The target is a DUF402 domain-containing protein from the Terrabacteria group.

Target sequence: MNDLHVTIPLGGYTIAYYWLDRPYNLYFWRDQAGNYLASYFNIVKNTKFEDNMVIFEDLIIDVLALPNGEYFILDEDELPEPFETFEKGYAKGALETLLSSMDDVLTQTIAESESIYNHKRFIPLLEKG

Starting nanobody sequence: EVQLVESGGGLVQAGDSLRLSCTASGRTRSIRAMAWFRQAPGKEREFVSVITTLIGIPDYADSVRGRFSISADSAKNTVYLQMNSLKPEDTAVYYCAVAKKIHPDWGGYDQSKLHWGQGTQVTVSS

The two are predicted to dock like this:
Amino acid sequence: MNDLHVTIPLGGYTIAYYWLDRPYNLYFWRDQAGNYLASYFNIVKNTKFEDNMVIFEDLIIDVLALPNGEYFILDEDELPEPFETFEKGYAKGALETLLSSMDDVLTQTIAESESIYNHKRFIPLLEKG
Amino acid sequence: EVQLVESGGGLVQAGDSLRLSCTASGRTRSIRAMAWFRQAPGKEREFVSVITTLIGIPDYADSVRGRFSISADSAKNTVYLQMNSLKPEDTAVYYCAVAKKIHPDWGGYDQSKLHWGQGTQVTVSS
């Protein structure tokens, strides 16, 4: 797991997706030619937009997803208590929500992000529902 | 605990190149990003470059983009900063840093959440 190695060519860019009503956010990477490289989900709660900033509580668990369909659940060993009880079960429920919908989220994100040609290194997108 | 050792600093002339390295040891499996910051005399520490350790995604401050290149050797837990076309304005102490979380915008990142090396001096004479 920790031996994963993915190299991003110079000129790649990141699109950050934040949802006010989902227990995760997403950092989505493409190379300079627009090819999909990787997706990094953070498990979060209480995402809100205040004073021109996206604010959320990070719940430690992350998921790395690769173009070949493989994914890896990260930082479970960093939890301060058993996963089942962490955040009164909310964090585990959030992960299950992500995993059950991840293929659909990624398919939609891949399709939507193909039309983004502004080539900015960081593109924050705030989504509702 | 993570220990960071920087090397490669020195005195060079404007237009020269220099290569910095930073090697992490200890509890390295939780590292998600390795970065370079710099601090010139009388100025605040500023972001220079970062690379994610799992997927190798680089990013750069605008002031160095196109001149500096970051790379990693994950087998050695080492990050390199190749600095080309150096200018006197690049004179600073360069600090290696590590983070446990990936962040999409390192220029505004809360520096108190990073683990820091001791720094290496780069001096570029005109």

All structures and changes in binding here are computed predictions, unconfirmed by measurement.

Binder R29, in CDR1, rests against target N2. What does R29→K do to binding?

Result: Predicted binding is essentially unchanged, so the starting nanobody remains the baseline. K29 finds no lasting partner, the binder shifts, and its L54 reaches target L64. The lost contact seems to matter little.

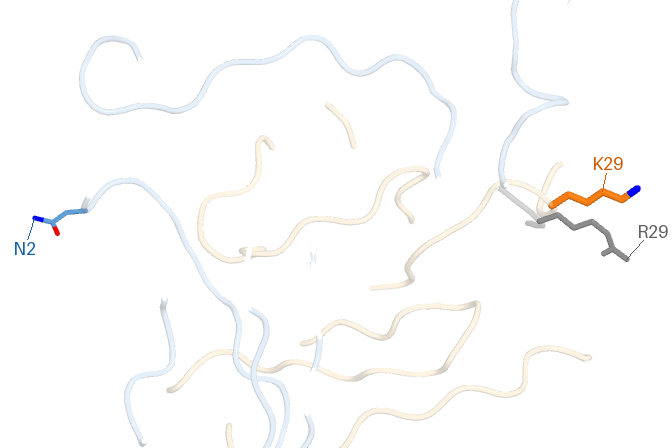
R29→K is shown near target N2, with the old side chain gray, the new one orange and the target blue. Each close-up shows one of several predicted models, with close polar atoms joined by dashes; some don't hold up in repeat predictions, and the text doesn't count them.

Binder L54 touches target L74, K101 forms salt bridges with target D58 and D62, and I102 lies against target Y27, W29 and Y40. Does L54→Y/K101→E/I102→V weaken or strengthen the association?

Result: It is predicted to weaken it, and no reliable placement emerges. Putting glutamate beside two aspartates could cause repulsion, though any of the mutations may contribute.

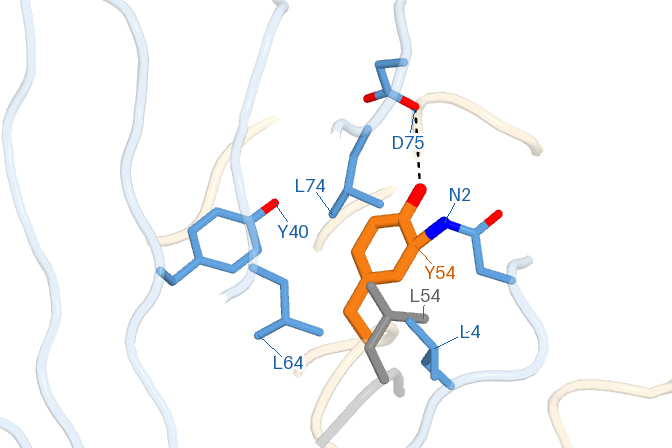
L54→Y is shown with target residues including L64, L74 and D75.

Binder T52, in CDR2, has no stable contact with the target. Is T52→I an improvement over the baseline?

Result: Yes, a predicted improvement, and this design becomes the baseline. I52 meets target W29, whose indole ring probably suits a nonpolar neighbor. As the binder repositions, its I57, D59 and R65 gain contacts with target L37, P9 and L10, respectively.

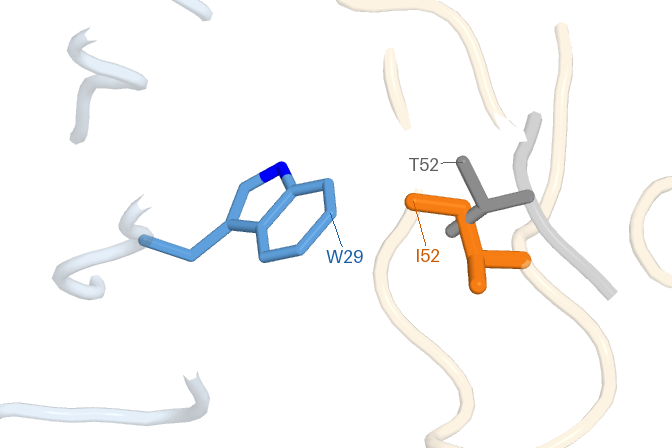
T52→I is shown beside target W29.

Binder I102, in CDR3, now sits against target W29 and Y40. What does I102→F do to binding?

Result: It greatly impairs predicted binding, leaving the binder's position uncertain. A rigid phenyl ring may be too bulky beside these aromatics.

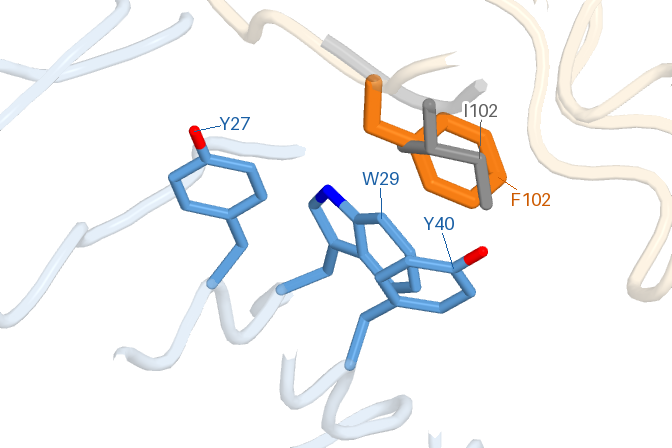
I102→F is shown with target Y27, W29 and Y40.

Next door, binder K101 pairs with target D58 and D62. Does K101→T weaken or strengthen the association?

Result: It weakens the modelled association, with no dependable bound arrangement. Short, neutral threonine presumably cannot replace lysine's reach and charge.

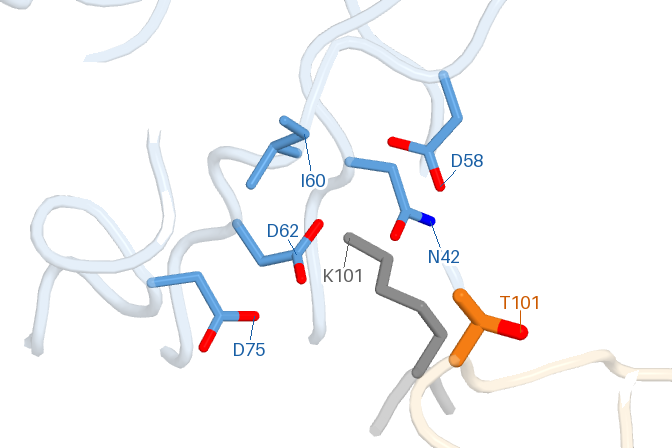
K101→T is shown with target residues including D58 and D62.

Binder D59, in CDR2, touches target P9, while D105, in CDR3, grazes target H5 and T7. Does D59→F/D105→N improve on the baseline?

Result: Yes, the predicted gain is large, and both mutations join the baseline. The binder resettles with F59 against target G12, Y13 and W29, while N105 has no firm contact. Binder P58 touches target I8 and makes a backbone hydrogen bond with target G12, and binder Y60 meets target G11. Covering an aromatic patch with phenylalanine is a plausible explanation, but the two mutations are not separated here.

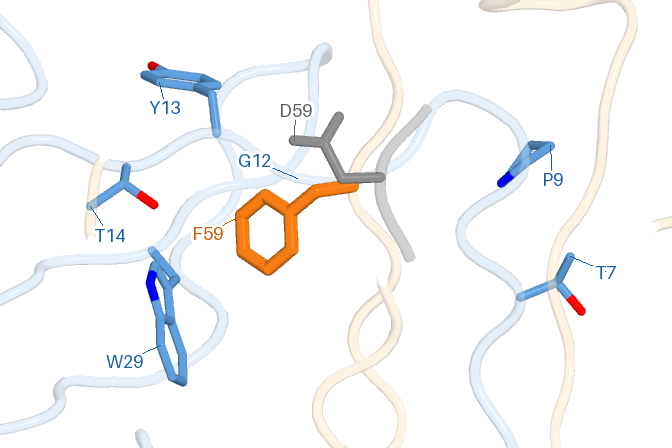
D59→F is shown with target residues including P9, G12, Y13 and W29.

Binder I52 and I55 both touch target W29, I55 also meets target L64, and binder G107 has no regular partner. How does I52→T/I55→V/G107→A affect binding?

Result: It sharply impairs computed binding. T52 still touches target W29, V55 meets target A38 and L64, and A107 stays unengaged. Binder P58 loses target I8, and binder R65 loses target L10. Undoing the earlier gain at position 52 may contribute.

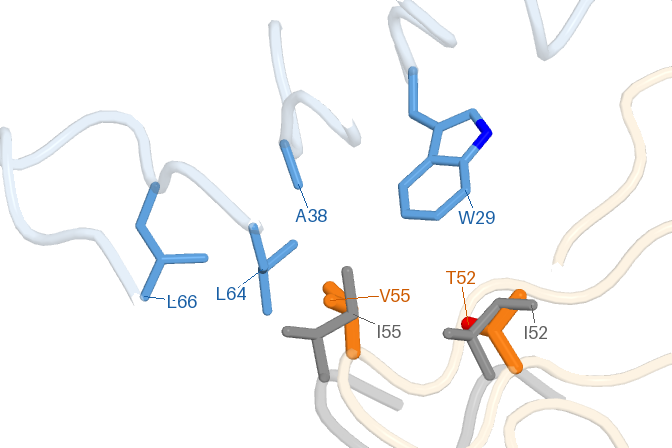
I55→V and I52→T are shown with target W29, A38, L64 and L66.

Binder K101 bridges target D58 and D62, whereas binder Y109 makes no sustained contact. Does K101→T/Y109→V weaken or strengthen the association?

Result: It is expected to weaken it greatly. Neither new residue holds on to the target, and the missing salt bridges are the likely cost.

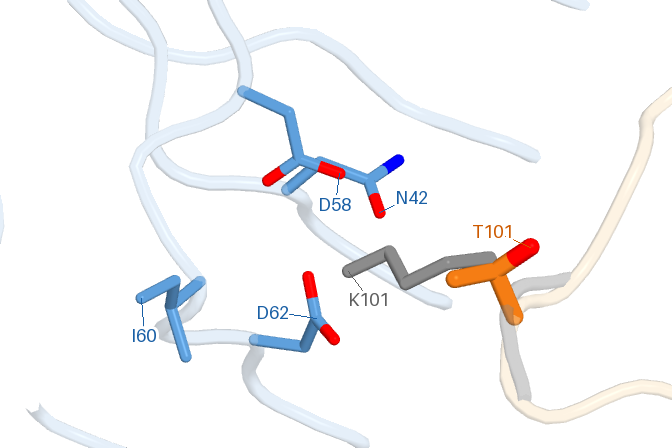
K101→T is shown among target N42, D58, I60 and D62.

Suppose binder Y109 stays, and only the lysine facing target D58 and D62 changes. Is K101→T an improvement over this baseline?

Result: No, it is a large predicted step backward, with no trustworthy placement. Losing the lysine is enough by itself, which supports a central role for the charge pairing.

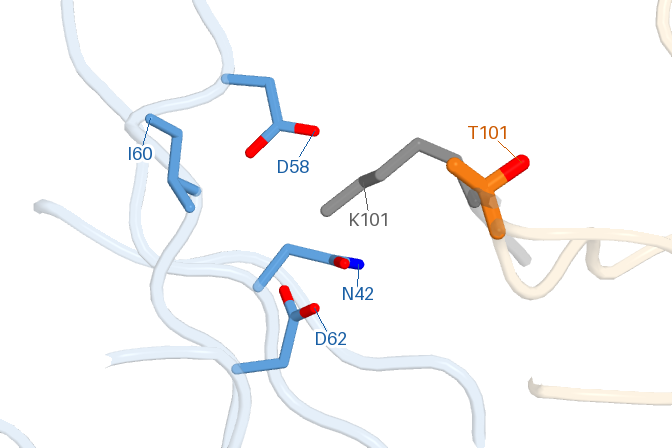
K101→T is shown near target N42, D58, I60 and D62.

Binder I55 leans on target W29 and L64, and K101 pairs with the target's two aspartates. What does I55→V/K101→T do to binding?

Result: It severely impairs predicted binding. V55 keeps both neighbors and adds a backbone hydrogen bond with target V6, but T101 is unpaired. Binder P58 and R65 lose their hydrogen bonds to target G12 and L10. Removing the lysine could account for the decline.

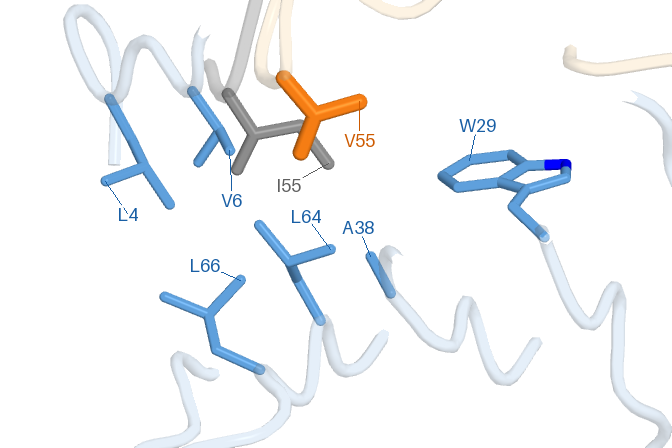
I55→V is shown with target residues including V6, W29 and L64.

Binder I55, F59 and I102 all touch target W29, and respectively also target L64, G12 with Y13, and Y27 with Y40. Does I55→V/F59→D/I102→P weaken or strengthen the association?

Result: It weakens the computed association greatly. V55 keeps target L64 and P102 keeps target W29 and Y40, but D59 only brushes target G12. The binder shifts, and its P58 loses target I8 and G12. Trading an aromatic ring for a charge probably hurts, and proline may distort CDR3.

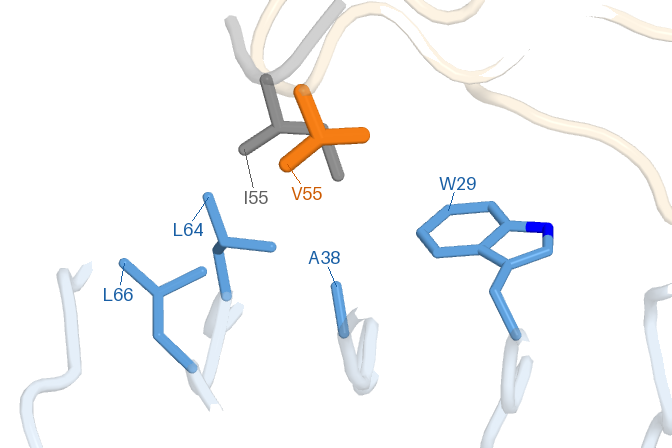
I55→V is shown with target W29, A38, L64 and L66.

Binder I55 contacts target W29 and L64, while binder G107 and Y109 lack stable partners. Is I55→V/G107→A/Y109→V an improvement over the baseline?

Result: Yes, predicted binding improves, and all three mutations carry forward. V55 retains only target L64, and A107 and V109 remain unengaged, so the contacts do not explain the gain.

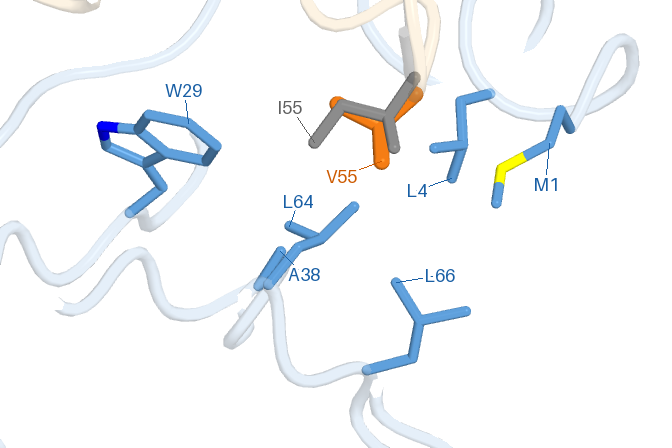
I55→V is shown with target residues including L4, W29 and L64.

Binder P104, in CDR3, rests on target Y27. What does P104→G do to binding?

Result: It leaves predicted binding about the same, and the baseline keeps proline. The G104 backbone hydrogen-bonds to target E127, and binder K101 to the backbone of target I60, perhaps offsetting the lost packing.

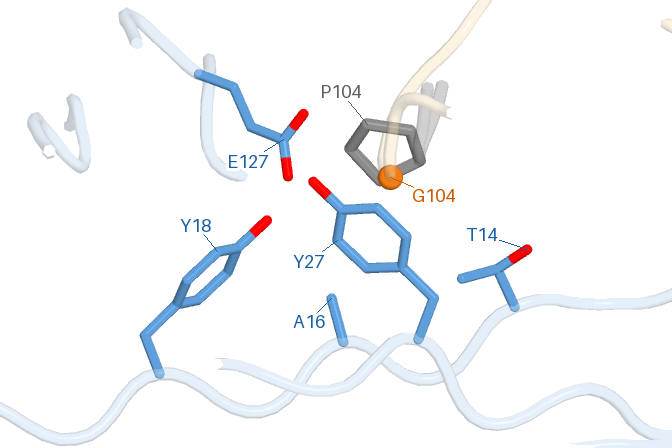
P104→G is shown with target residues including Y27 and E127.

Binder R29 forms a salt bridge with target D77, S30 skims target E78, and F59 covers target G12, Y13 and W29. Does R29→K/S30→Y/F59→L weaken or strengthen the association?

Result: It weakens the modelled association. K29 keeps the bridge, and Y30 lies against target D77 and E78, hydrogen-bonding to the former. However, L59 reaches only target G12, and binder R65 loses target L10. The lost packing may outweigh the CDR1 additions.

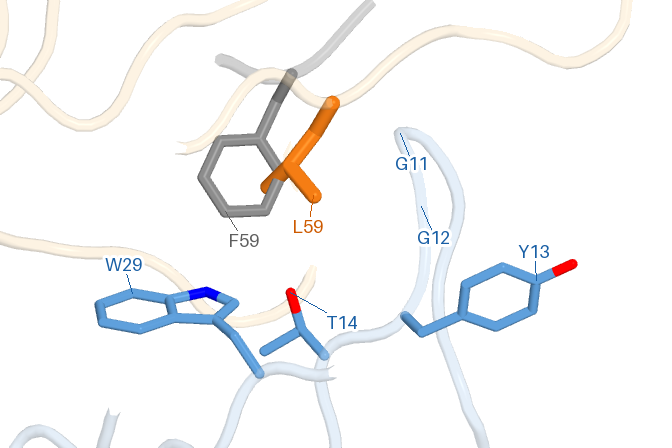
F59→L is shown with target residues including G12, Y13 and W29.

Binder F59 lies on target G12, Y13 and W29, H103 just grazes target Y27, and binder N105 has no fixed partner. Does F59→Y/H103→F/N105→I improve on the baseline?

Result: No, it is a major predicted setback. Y59 hydrogen-bonds to target T14 and W29, while F103 and I105 find no lasting contact. The binder moves, losing interactions along target L10 to G12. Accommodating the hydroxyl may displace CDR2, although the CDR3 mutations could also matter.

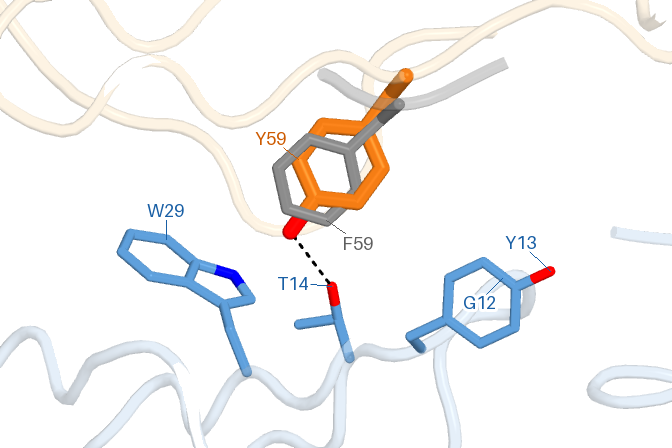
F59→Y is shown with target G12, Y13, T14 and W29.

Binder S30 lightly touches target E78, R32 forms a salt bridge with target D75, and F59 meets target G12, Y13 and W29. What does S30→T/R32→G/F59→L do to binding?

Result: It strongly impairs predicted binding, and the complex is too uncertain to assign contacts. Giving up both a salt bridge and an aromatic ring is a plausible cause.

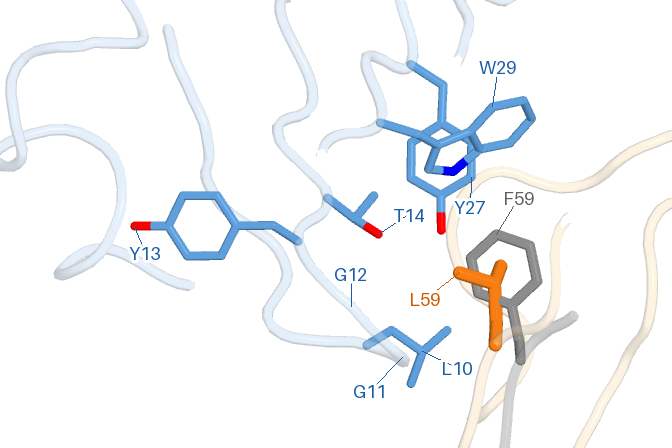
F59→L is shown near target residues including G12, Y13 and W29.

Binder I102 nestles against target Y27, W29 and Y40. Does I102→W weaken or strengthen the association?

Result: It is predicted to weaken it greatly, with no convincing bound structure. As with phenylalanine, the side chain is probably too large.

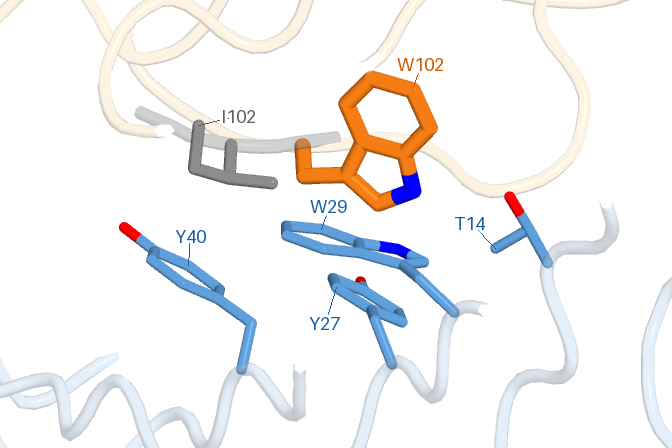
I102→W is shown with target T14, Y27, W29 and Y40.

Binder L54 touches target L64 and L74, P58 contacts target I8 and G12, and binder G108 has no consistent partner. Is L54→K/P58→S/G108→R an improvement over the baseline?

Result: No, computed binding is far worse. K54 lies against target L64, F72 and L74. S58 keeps the backbone bond to target G12 but loses target I8, and R108 is unengaged. Charge in a nonpolar patch and lost proline packing may outweigh a new backbone bond between binder V55 and target V6.

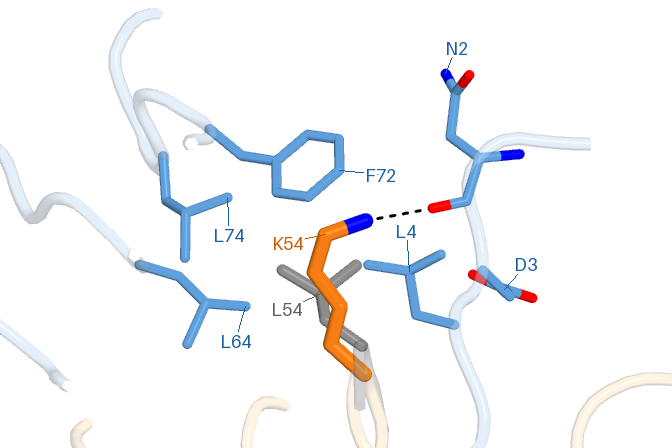
L54→K is shown with target residues including L64, F72 and L74.

The best design overall carries T52→I/I55→V/D59→F/D105→N/G107→A/Y109→V. It is predicted to bind far better than the start, with a confidently modelled interface.

Final sequence: EVQLVESGGGLVQAGDSLRLSCTASGRTRSIRAMAWFRQAPGKEREFVSVIITLVGIPFYADSVRGRFSISADSAKNTVYLQMNSLKPEDTAVYYCAVAKKIHPNWAGVDQSKLHWGQGTQVTVSS

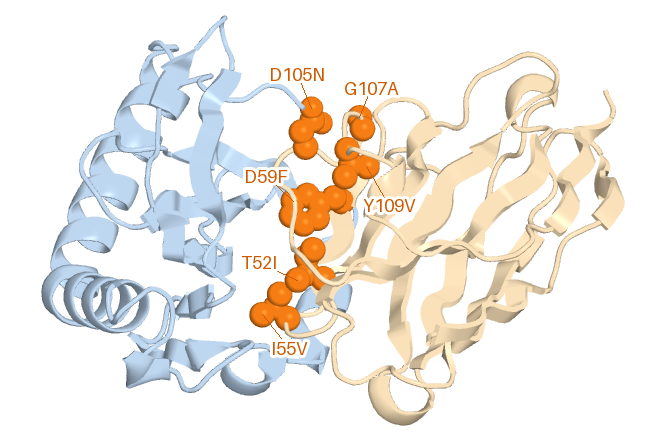
The final complex shows the target in pale blue and the binder in pale orange, with mutated side chains as orange spheres.

What, then, does this target want? The predictions favor nonpolar side chains around target W29: isoleucine at binder position 52, phenylalanine at 59 and isoleucine at 102. They also favor lysine at 101, facing target D58 and D62. Single mutations support the choices at 52, 101 and 102, while the case for F59 rests on combined changes.

Around that core, with less direct evidence, the favored design keeps aliphatic binder residues 54 and 55 against target L64, binder P58 backbone-bonded to target G12, and binder R32 paired with target D75. The predictions argue most clearly against removing the positive charge at 101 or putting a large aromatic at 102, and more tentatively against a smaller or more polar residue at 59 or a charge at 54. Added hydrogen bonds are no guarantee of a predicted gain when packing or salt bridges are given up.